Client: The target is a DUF3572 family protein from Lichenihabitans: MTKRPDMRPFATRSTAGPAALRLDAEALAATILTFLAADPDRLGDFLATSGITVDSIRDAAGQPGFATGILTFLASRDDLILELAAQERWRPEDLGTALVRLEGDRGWDGA

The starting nanobody, numbered sequentially, is: EVQLVESGGGLVQAGGSLRLSCVASGITISDSLLAWYRQPPGNERDWVATIYKEYITYADSVKGRFTVSRDNAKNTLYLQMNSLEPEDTATYYCWDLWYNIWGQGTLVTVSS

Computed backbone of the complex, before any changes:
């Protein structure tokens, strides 16, 4: 019987991964937001889906859940995942993996 | 009273450089998502670059030639444009997402 050493939960599979997989949640959410803001239709879809208006977005951006909301929105939109990956020259599967990893589960942290 | 004012546009030869400024008043830009857009004559407005916090993204057509920076003390957004091409001819606008405001634009003409 072996003790399982408590290695760091963020141990990498390699010394360098694809660029999407190296971003933390804040960095990826910021990248996504700049991508959404580049196109009025993308931005409008995000605002409508998130229940945010142009009048409320500044206040929403100050709230702790804002980054997670952006990640969740993109994770639901395969079309936009493909477009962002093409823009950044990432593989779509790497972006998808990054979204799943970084979407975070606040309920788990409270358990 | 919230305003964005672009300046620094003009006529420049291909291969040349220009630096555009966008001065904000009535707001503090350090927390904002800010962007540069351009509208070529007779065409739709195209995204150029965005800055949010320390994160900056560029359109492929300008990556490596244009640099965005922000001076929070002067409340000013900059666009350094190098290796200019005739296809860069456009009116350049800055935009602030938090307040959803646009500047009036500054014209850049790149001649061969």
């Amino acid at each position: 019987m072996t003790k399982r050493p408590d290695m760091r939960p963020f141990a990498t599979r390699s010394t360098a991964g694809p660029a999407a997989l190296r971003l933390d949640a804040e960095a990826l959410a910021a990248t996504i937001l700049t991508f959404l803001a580049a196109d009025p239709d993308r931005l409008g879809d995000f605002l409508a889906t998130s229940g945010i208006t142009v009048d409320s977005i500044r206040d929403a951006a100050g709230q702790p859940g804002f980054a997670t909301g952006i990640l969740t929105f993109l994770a639901s939109r395969d079309d936009l995942i493909l477009e962002l990956a093409a823009q950044e020259r990432w593989r779509p599967e790497d972006l998808g993996t990054a979204l799943v990893r970084l979407e975070g589960d606040r309920g788990w942290d409270g358990a | 009273e919230v305003q964005l004012v672009e300046s620094g546009g003009g006529l420049v030869q291909a291969g040349g450089s220009l630096r555009l400024s966008c001065v904000a008043s009535g707001i503090t830009i350090s927390d904002s998502l800010l962007a540069w857009y351009r509208q070529p004559p007779g065409n739709e407005r195209d995204w150029v670059a965005t800055i949010y916090k320390e994160y900056i993204t560029y359109a492929d057509s300008v990556k490596g030639r244009f640099t965005v920076s922000r001076d929070n003390a002067k409340n000013t957004l900059y666009l350094q444009m190098n290796s200019l091409e005739p296809e860069d001819t456009a009116t350049y606008y800055c935009w602030d997402l938090w307040y959803n405001i646009w500047g009036q634009g500054t014209l850049v003409t790149v001649s061969s």

Consultant: Every structure and binding outcome here comes from computation, not experiment.

Client: Is p.Thr50Arg with p.Tyr52Gly expected to enhance or reduce affinity?

Consultant: It is expected to reduce it sharply. In the binder's CDR2 loop, Thr50 rests on target Thr34, and Tyr52 on target Ala30 and Leu33. The mutant has no reliable pose. Adding a bulky charge and removing a ring could each disrupt that packing.

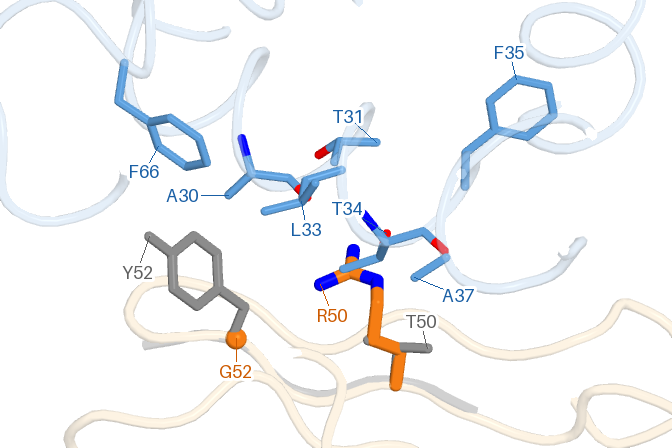
Mutations p.Thr50Arg and p.Tyr52Gly are overlaid on the earlier pose near target Ala30, Leu33 and Thr34, with old side chains gray, new ones orange and target residues blue. Each close-up shows one of several predicted models, with close polar atoms joined by dashes; the text counts only contacts that most of the models share.

Client: Estimate whether p.Thr57Asn improves, impairs or maintains binding.

Consultant: It likely maintains it. This CDR2 position trades a hydrogen bond to target Thr34 for one to target Gln87, apparently an even exchange. The starting design stays.

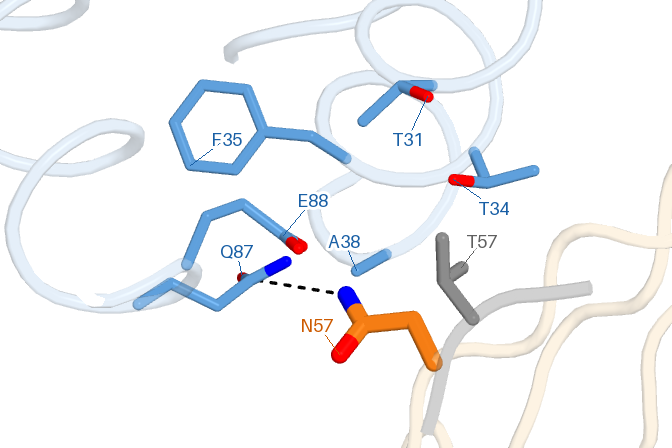
Mutation p.Thr57Asn is shown with target Thr34 and Gln87.

Client: True or false: p.Tyr99Arg would outperform the best design so far.

Consultant: False, it is predicted to underperform badly. Tyr99, in the binder's CDR3, lies against target Arg58 and hydrogen-bonds to it. Arginine gives no dependable pose, plausibly because it replaces a ring with a charge that Arg58 repels.

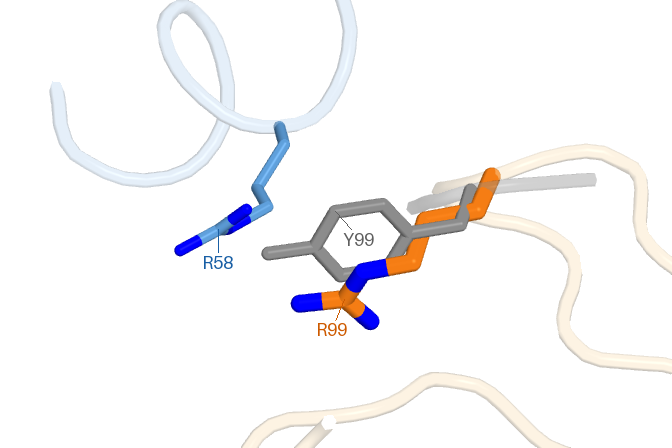
Mutation p.Tyr99Arg is shown with target Arg58.

Client: Claim: combining p.Leu33Val, p.Tyr52Phe, p.Tyr55Gly and p.Asn100Phe makes a better binder. Agree or disagree?

Consultant: Disagree; it is predicted to bind worse. In CDR1, binder Leu33 touches target Leu33, Thr34 and Ala37, while the shorter valine keeps only Leu33. Phe52 preserves tyrosine's contacts, but Gly55 in CDR2 gives up packing on target Ala27 and Ala30. Phe100 in CDR3 settles on target Val54, which asparagine only grazes. The pose shifts and binder Trp98 loses target Leu33, so the losses seem to outweigh the gain.

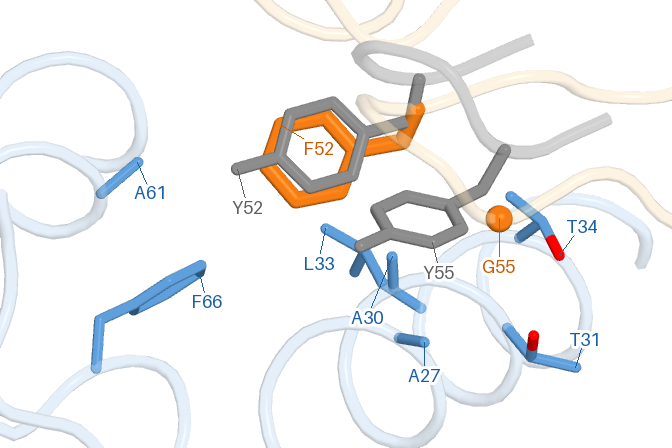
Mutations p.Tyr52Phe and p.Tyr55Gly are shown with target Ala27, Ala30 and Leu33.

Client: Would p.Tyr52Ile count as affinity maturation?

Consultant: No, predicted affinity erodes severely. Isoleucine retains target Ala30 but loses target Leu33. Being hydrophobic is apparently insufficient without the ring's reach and flat face.

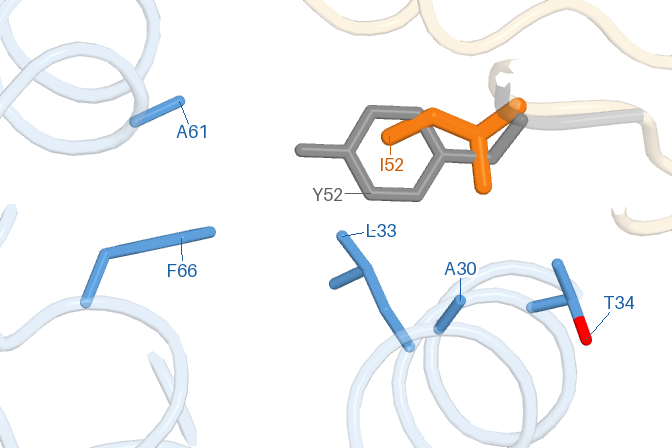
Mutation p.Tyr52Ile is shown with target Ala30 and Leu33.

Client: Should p.Tyr55Val with p.Trp98Gln raise or lower affinity?

Consultant: It is expected to lower it. Binder Trp98, in CDR3, spans target Leu33, Ile57, Arg58, Ala61 and Phe66. Glutamine keeps only Arg58, adding a hydrogen bond through the backbone. Val55 exchanges target Ala27 for Thr31. Uncovering the hydrophobic patch is the likelier cost, though the mutations are not separated.

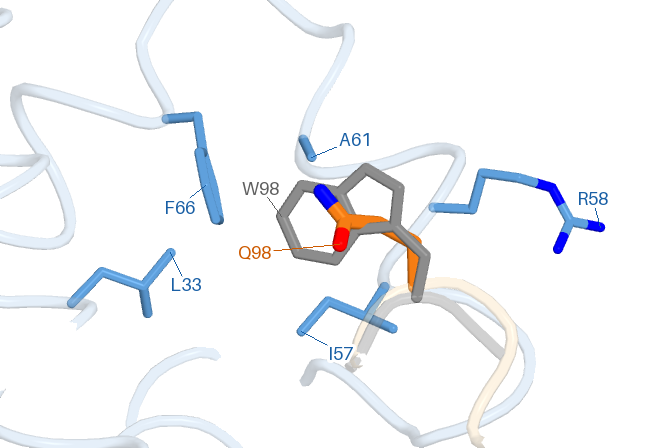
Mutation p.Trp98Gln is shown with target Leu33, Ile57, Arg58, Ala61 and Phe66.

Client: Estimate how p.Leu33Ile, p.Tyr52Trp, p.Tyr55Glu and p.Leu97Lys together affect binding.

Consultant: They likely impair it greatly, and no convincing pose emerges. Charges replace binder Tyr55 and CDR3's Leu97, which lies on target Ile57, while the other two mutations reshape the packing around target Leu33. Any of these could be responsible.

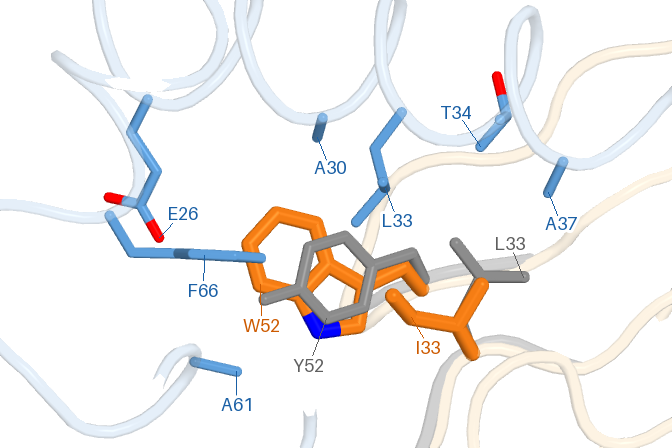
Mutations p.Tyr52Trp and p.Leu33Ile are overlaid on the earlier pose near target Ala30, Leu33 and Ala37.

Client: True or false: p.Tyr52Thr would beat the best design so far.

Consultant: False, it is predicted to fall far behind, with no trustworthy pose. Small, polar threonine probably cannot cover target Ala30 and Leu33 as the ring does.

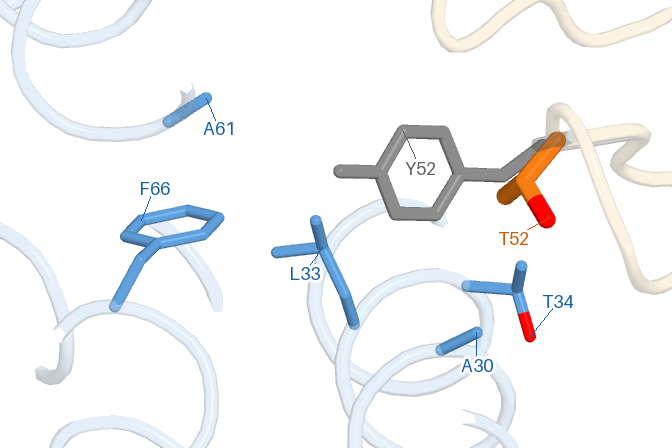
Mutation p.Tyr52Thr is overlaid on the earlier pose near target Ala30 and Leu33.

Client: Claim: p.Trp98Leu with p.Asn100Leu gives a better binder. Do you agree?

Consultant: I disagree; predicted binding is much worse, and the pose is uncertain. Binder Asn100 has only a glancing contact with target Val54 to lose, so I suspect leucine is too small to replace Trp98 around target Ile57 and Phe66. The pairing leaves that unproven.

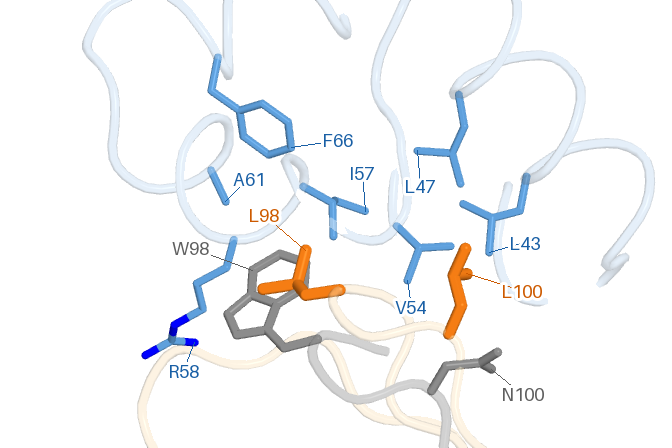
Mutations p.Trp98Leu and p.Asn100Leu are shown with target Val54, Ile57 and Phe66.

Client: Would p.Leu33Phe, p.Tyr52Leu, p.Thr57Ser and p.Tyr99Ala together mature affinity?

Consultant: No, computed affinity drops steeply, and the mutant cannot be placed with confidence. It removes the rings facing target Ala30 and Arg58, adds bulk beside target Ala37, and trims the hydrogen-bond partner of target Thr34. Losing both rings is a plausible cause.

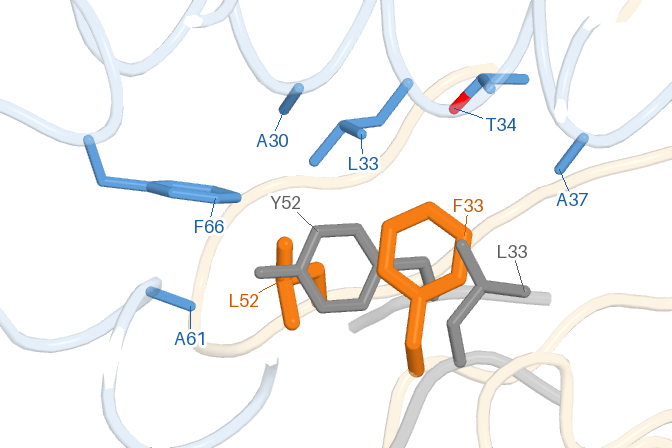
Mutations p.Leu33Phe and p.Tyr52Leu are shown with target Ala30, Leu33 and Ala37.

Client: Is p.Leu33Asn with p.Thr50Leu expected to enhance or reduce affinity?

Consultant: It is expected to reduce it heavily, leaving no credible pose. Both original side chains touch target Thr34. Asparagine brings a polar amide to a largely nonpolar contact, and leucine may crowd the space threonine fits.

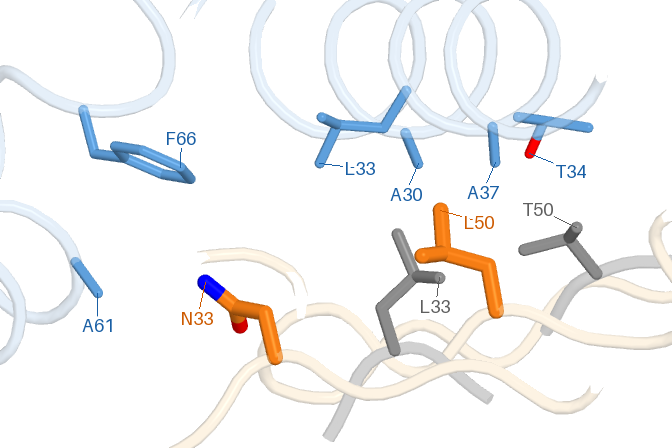
Mutations p.Thr50Leu and p.Leu33Asn are shown with target Leu33, Thr34 and Ala37.

Client: Does p.Thr57Tyr with p.Tyr99Asn improve, impair or maintain binding?

Consultant: It likely impairs it severely. Tyr57 gives up the hydrogen bond to target Thr34, but packs against target Thr31, Thr34 and Glu88 and hydrogen-bonds to Glu88. However, Asn99 lets go of target Arg58, and binder Tyr52 loses target Leu33. The new contacts apparently cannot compensate.

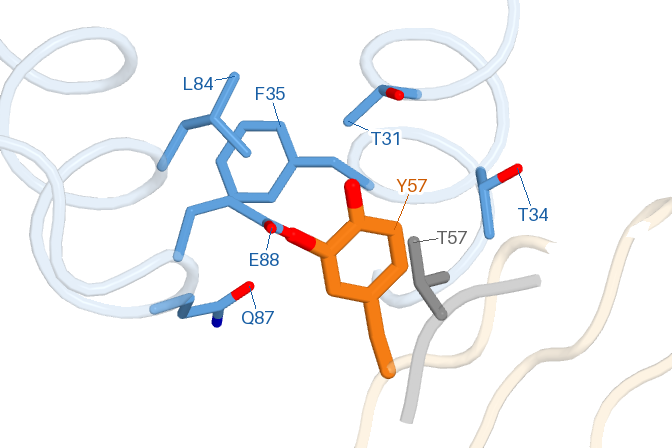
Mutation p.Thr57Tyr is shown with target Thr31, Thr34 and Glu88.

Client: True or false: combining p.Ser32Asp, p.Thr57Ser, p.Tyr99Trp and p.Asn100Asp would outperform the best design so far.

Consultant: True, it is predicted to bind better, and all four mutations carry forward. Trp99 loses tyrosine's hydrogen bond but keeps a ring on target Arg58, a good partner for aromatic faces. Binder Trp98 gains a backbone hydrogen bond to that arginine. Asp100 sits more firmly against target Val54, and Ser57 hydrogen-bonds to target Gln87 instead of Thr34. Position 32, in CDR1, makes no lasting contact either way. No single mutation can take the credit.

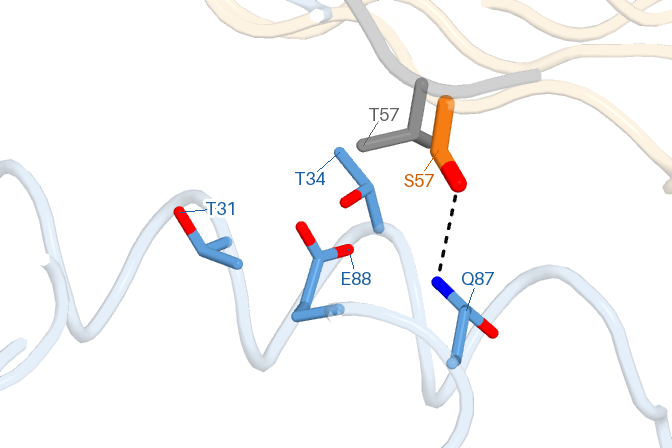
Mutation p.Thr57Ser is shown with target Thr34 and Gln87.

Client: Claim: adding p.Glu54Asp and p.Trp99Asn makes a better binder. Agree or disagree?

Consultant: Disagree; it is modelled as binding worse. CDR2 position 54 has no stable contact before or after, while Asn99 hardly reaches target Arg58. The pose moves, binder Trp98 loses its backbone hydrogen bond, and binder Asp32 forms a salt bridge with Arg58. That charge pair seems a poor substitute for the ring.

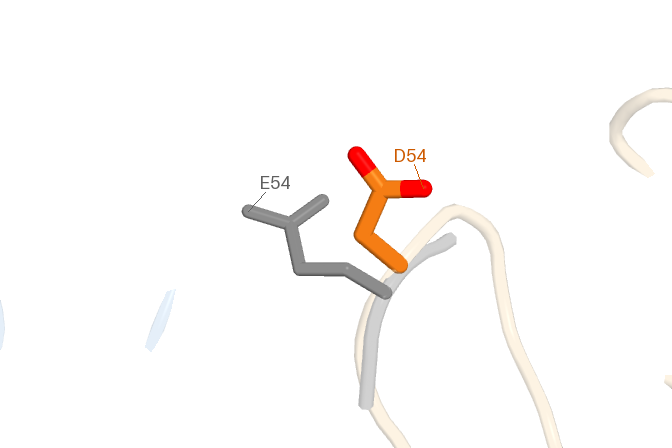
Mutation p.Glu54Asp is shown, with no target residue near enough to draw.

Client: Would p.Tyr55Asn be an affinity-maturing change?

Consultant: Yes, predicted affinity rises, and this becomes the best design so far. Asparagine leaves target Ala27, keeps Ala30, adds Thr31 and Thr34, and hydrogen-bonds to Thr31. Binder Lys53 also comes to rest on target Ala30. A compact amide may suit these threonines better than a large ring.

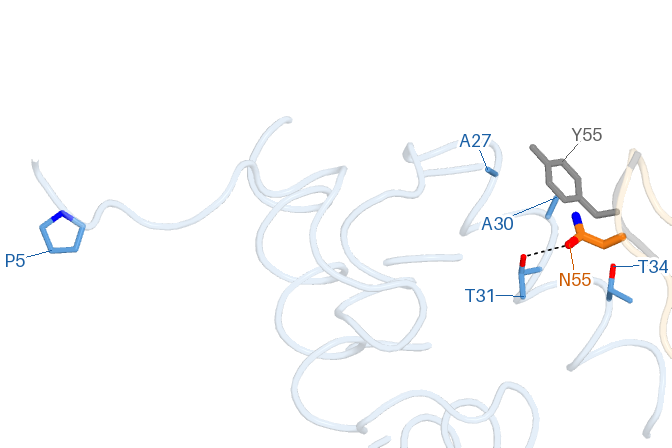
Mutation p.Tyr55Asn is shown with target Ala27, Ala30, Thr31 and Thr34.

Client: Is p.Tyr52Val expected to strengthen or weaken binding?

Consultant: It is expected to weaken it greatly. Valine touches target Ala30 and Thr34 but, like isoleucine, misses target Leu33, again suggesting that the ring's reach matters.

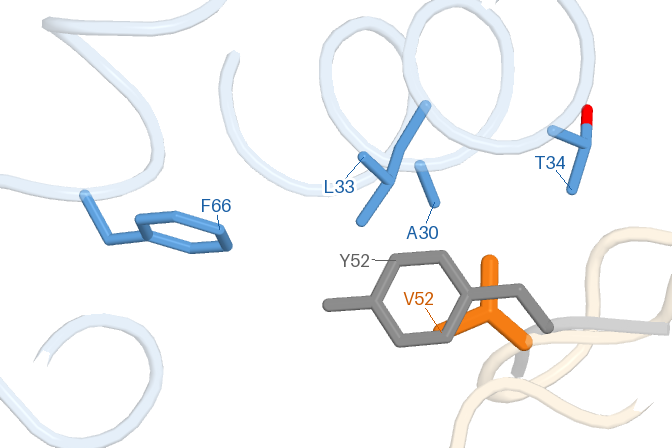
Mutation p.Tyr52Val is shown with target Ala30, Leu33 and Thr34.

Client: Estimate the effect of p.Asn55Lys with p.Ser57Asn.

Consultant: Binding likely improves, and both mutations are kept. Ser57 by now only brushes target Thr34 and Gln87, whereas Asn57 packs on Thr34 and hydrogen-bonds to its backbone and to Gln87. Lys55 stays on target Ala30 and Thr31, but loses Thr34 and the hydrogen bond. Binder Lys53 also loses its salt bridge to target Glu26, and binder Trp98 its contact with target Leu33. The bridging amide may explain the gain, but Asn57 alone made no clear difference earlier, so context probably matters.

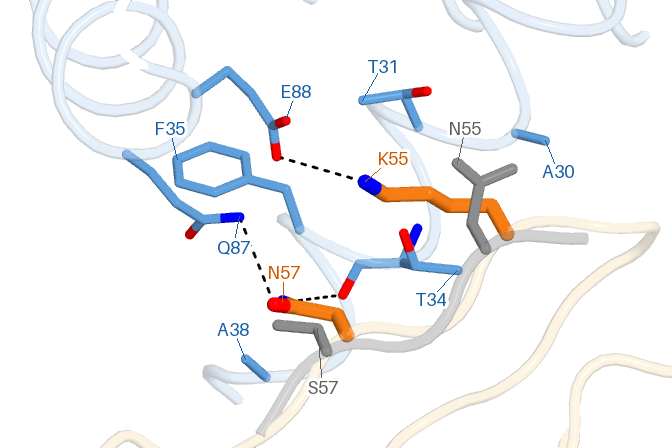
Mutations p.Asn55Lys and p.Ser57Asn are shown with target Ala30, Thr31, Thr34 and Gln87.

Client: True or false: p.Leu97Phe would outperform the best design so far.

Consultant: False, it is predicted to underperform. Binder Leu97 now lies on target Leu43. Phenylalanine adds target Leu47, and binder Trp98 regains target Leu33, but binder Asp100 loses target Val54. The bulk may nudge CDR3, although the contacts do not clearly explain the decline.

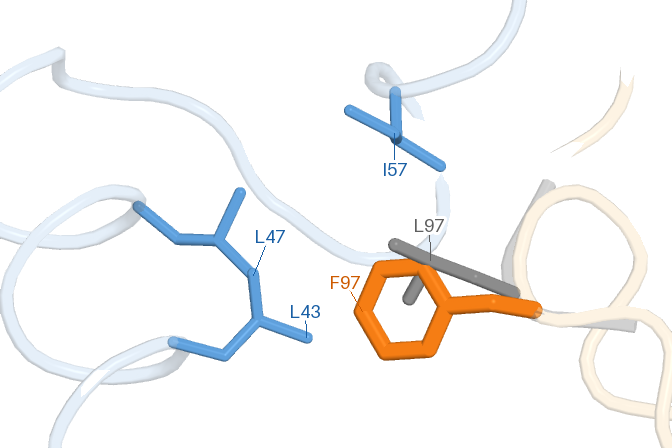
Mutation p.Leu97Phe is shown with target Leu43 and Leu47.

Client: Claim: p.Leu33Met gives a better binder. Agree or disagree?

Consultant: Disagree; computed binding is worse. Methionine touches target Leu33 and Ala37 just as leucine does, but binder Leu97 slips off target Leu43. The more flexible chain may fit less snugly.

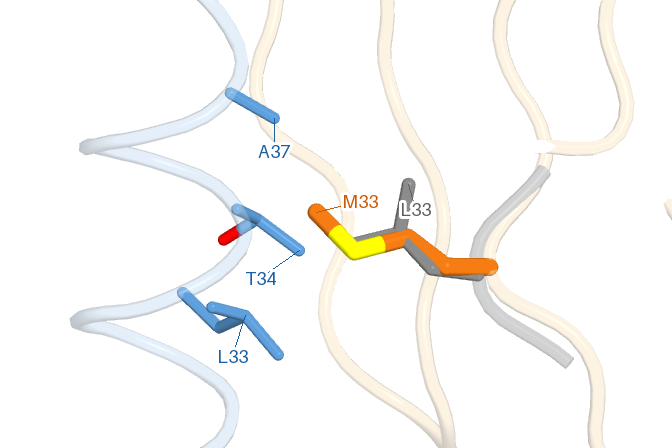
Mutation p.Leu33Met is shown with target Leu33, Thr34 and Ala37.

Client: Which design is best overall?

Consultant: The one carrying p.Ser32Asp, p.Tyr55Lys, p.Thr57Asn, p.Tyr99Trp and p.Asn100Asp. It is predicted to bind far better than the start, with a confidently modelled interface: EVQLVESGGGLVQAGGSLRLSCVASGITISDDLLAWYRQPPGNERDWVATIYKEKINYADSVKGRFTVSRDNAKNTLYLQMNSLEPEDTATYYCWDLWWDIWGQGTLVTVSS

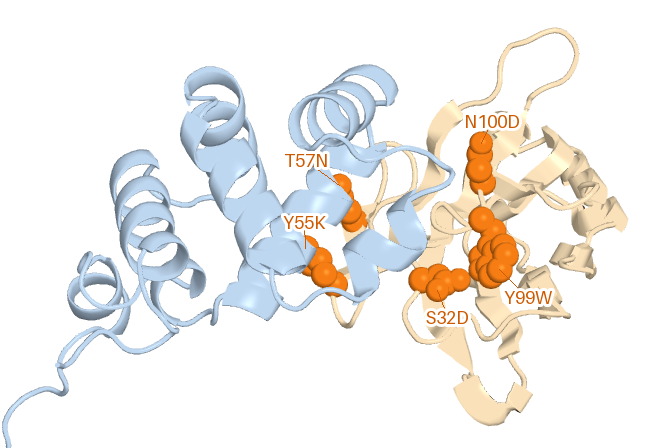
The final complex shows the target in pale blue, the binder in pale orange and the changed side chains as orange spheres.

Client: What does this target want from a binder?

Consultant: The predictions favor three aromatic anchors: binder Tyr52 on target Ala30 and Leu33, Trp98 across target Ile57, Arg58, Ala61 and Phe66, and tryptophan or tyrosine at 99 against target Arg58. Around them, they favor leucine at binder positions 33 and 97, against target Leu33, Ala37 and Leu43. Binder Thr50 on target Thr34 and Ala37, framework Trp47 on target Ala38, and Asp100 on target Val54 add support, though none is tested alone.

Polar side chains suit the edge: asparagine or lysine at binder position 55 beside target Thr31, and, in that setting, Asn57 linking target Thr34 and Gln87.

The predictions argue against small branched residues at binder position 52, shrinking 98 or 99, placing a positive charge opposite target Arg58, and swapping the leucines for bulkier or more flexible side chains. Extra contacts do not appear to make up for a lost anchor.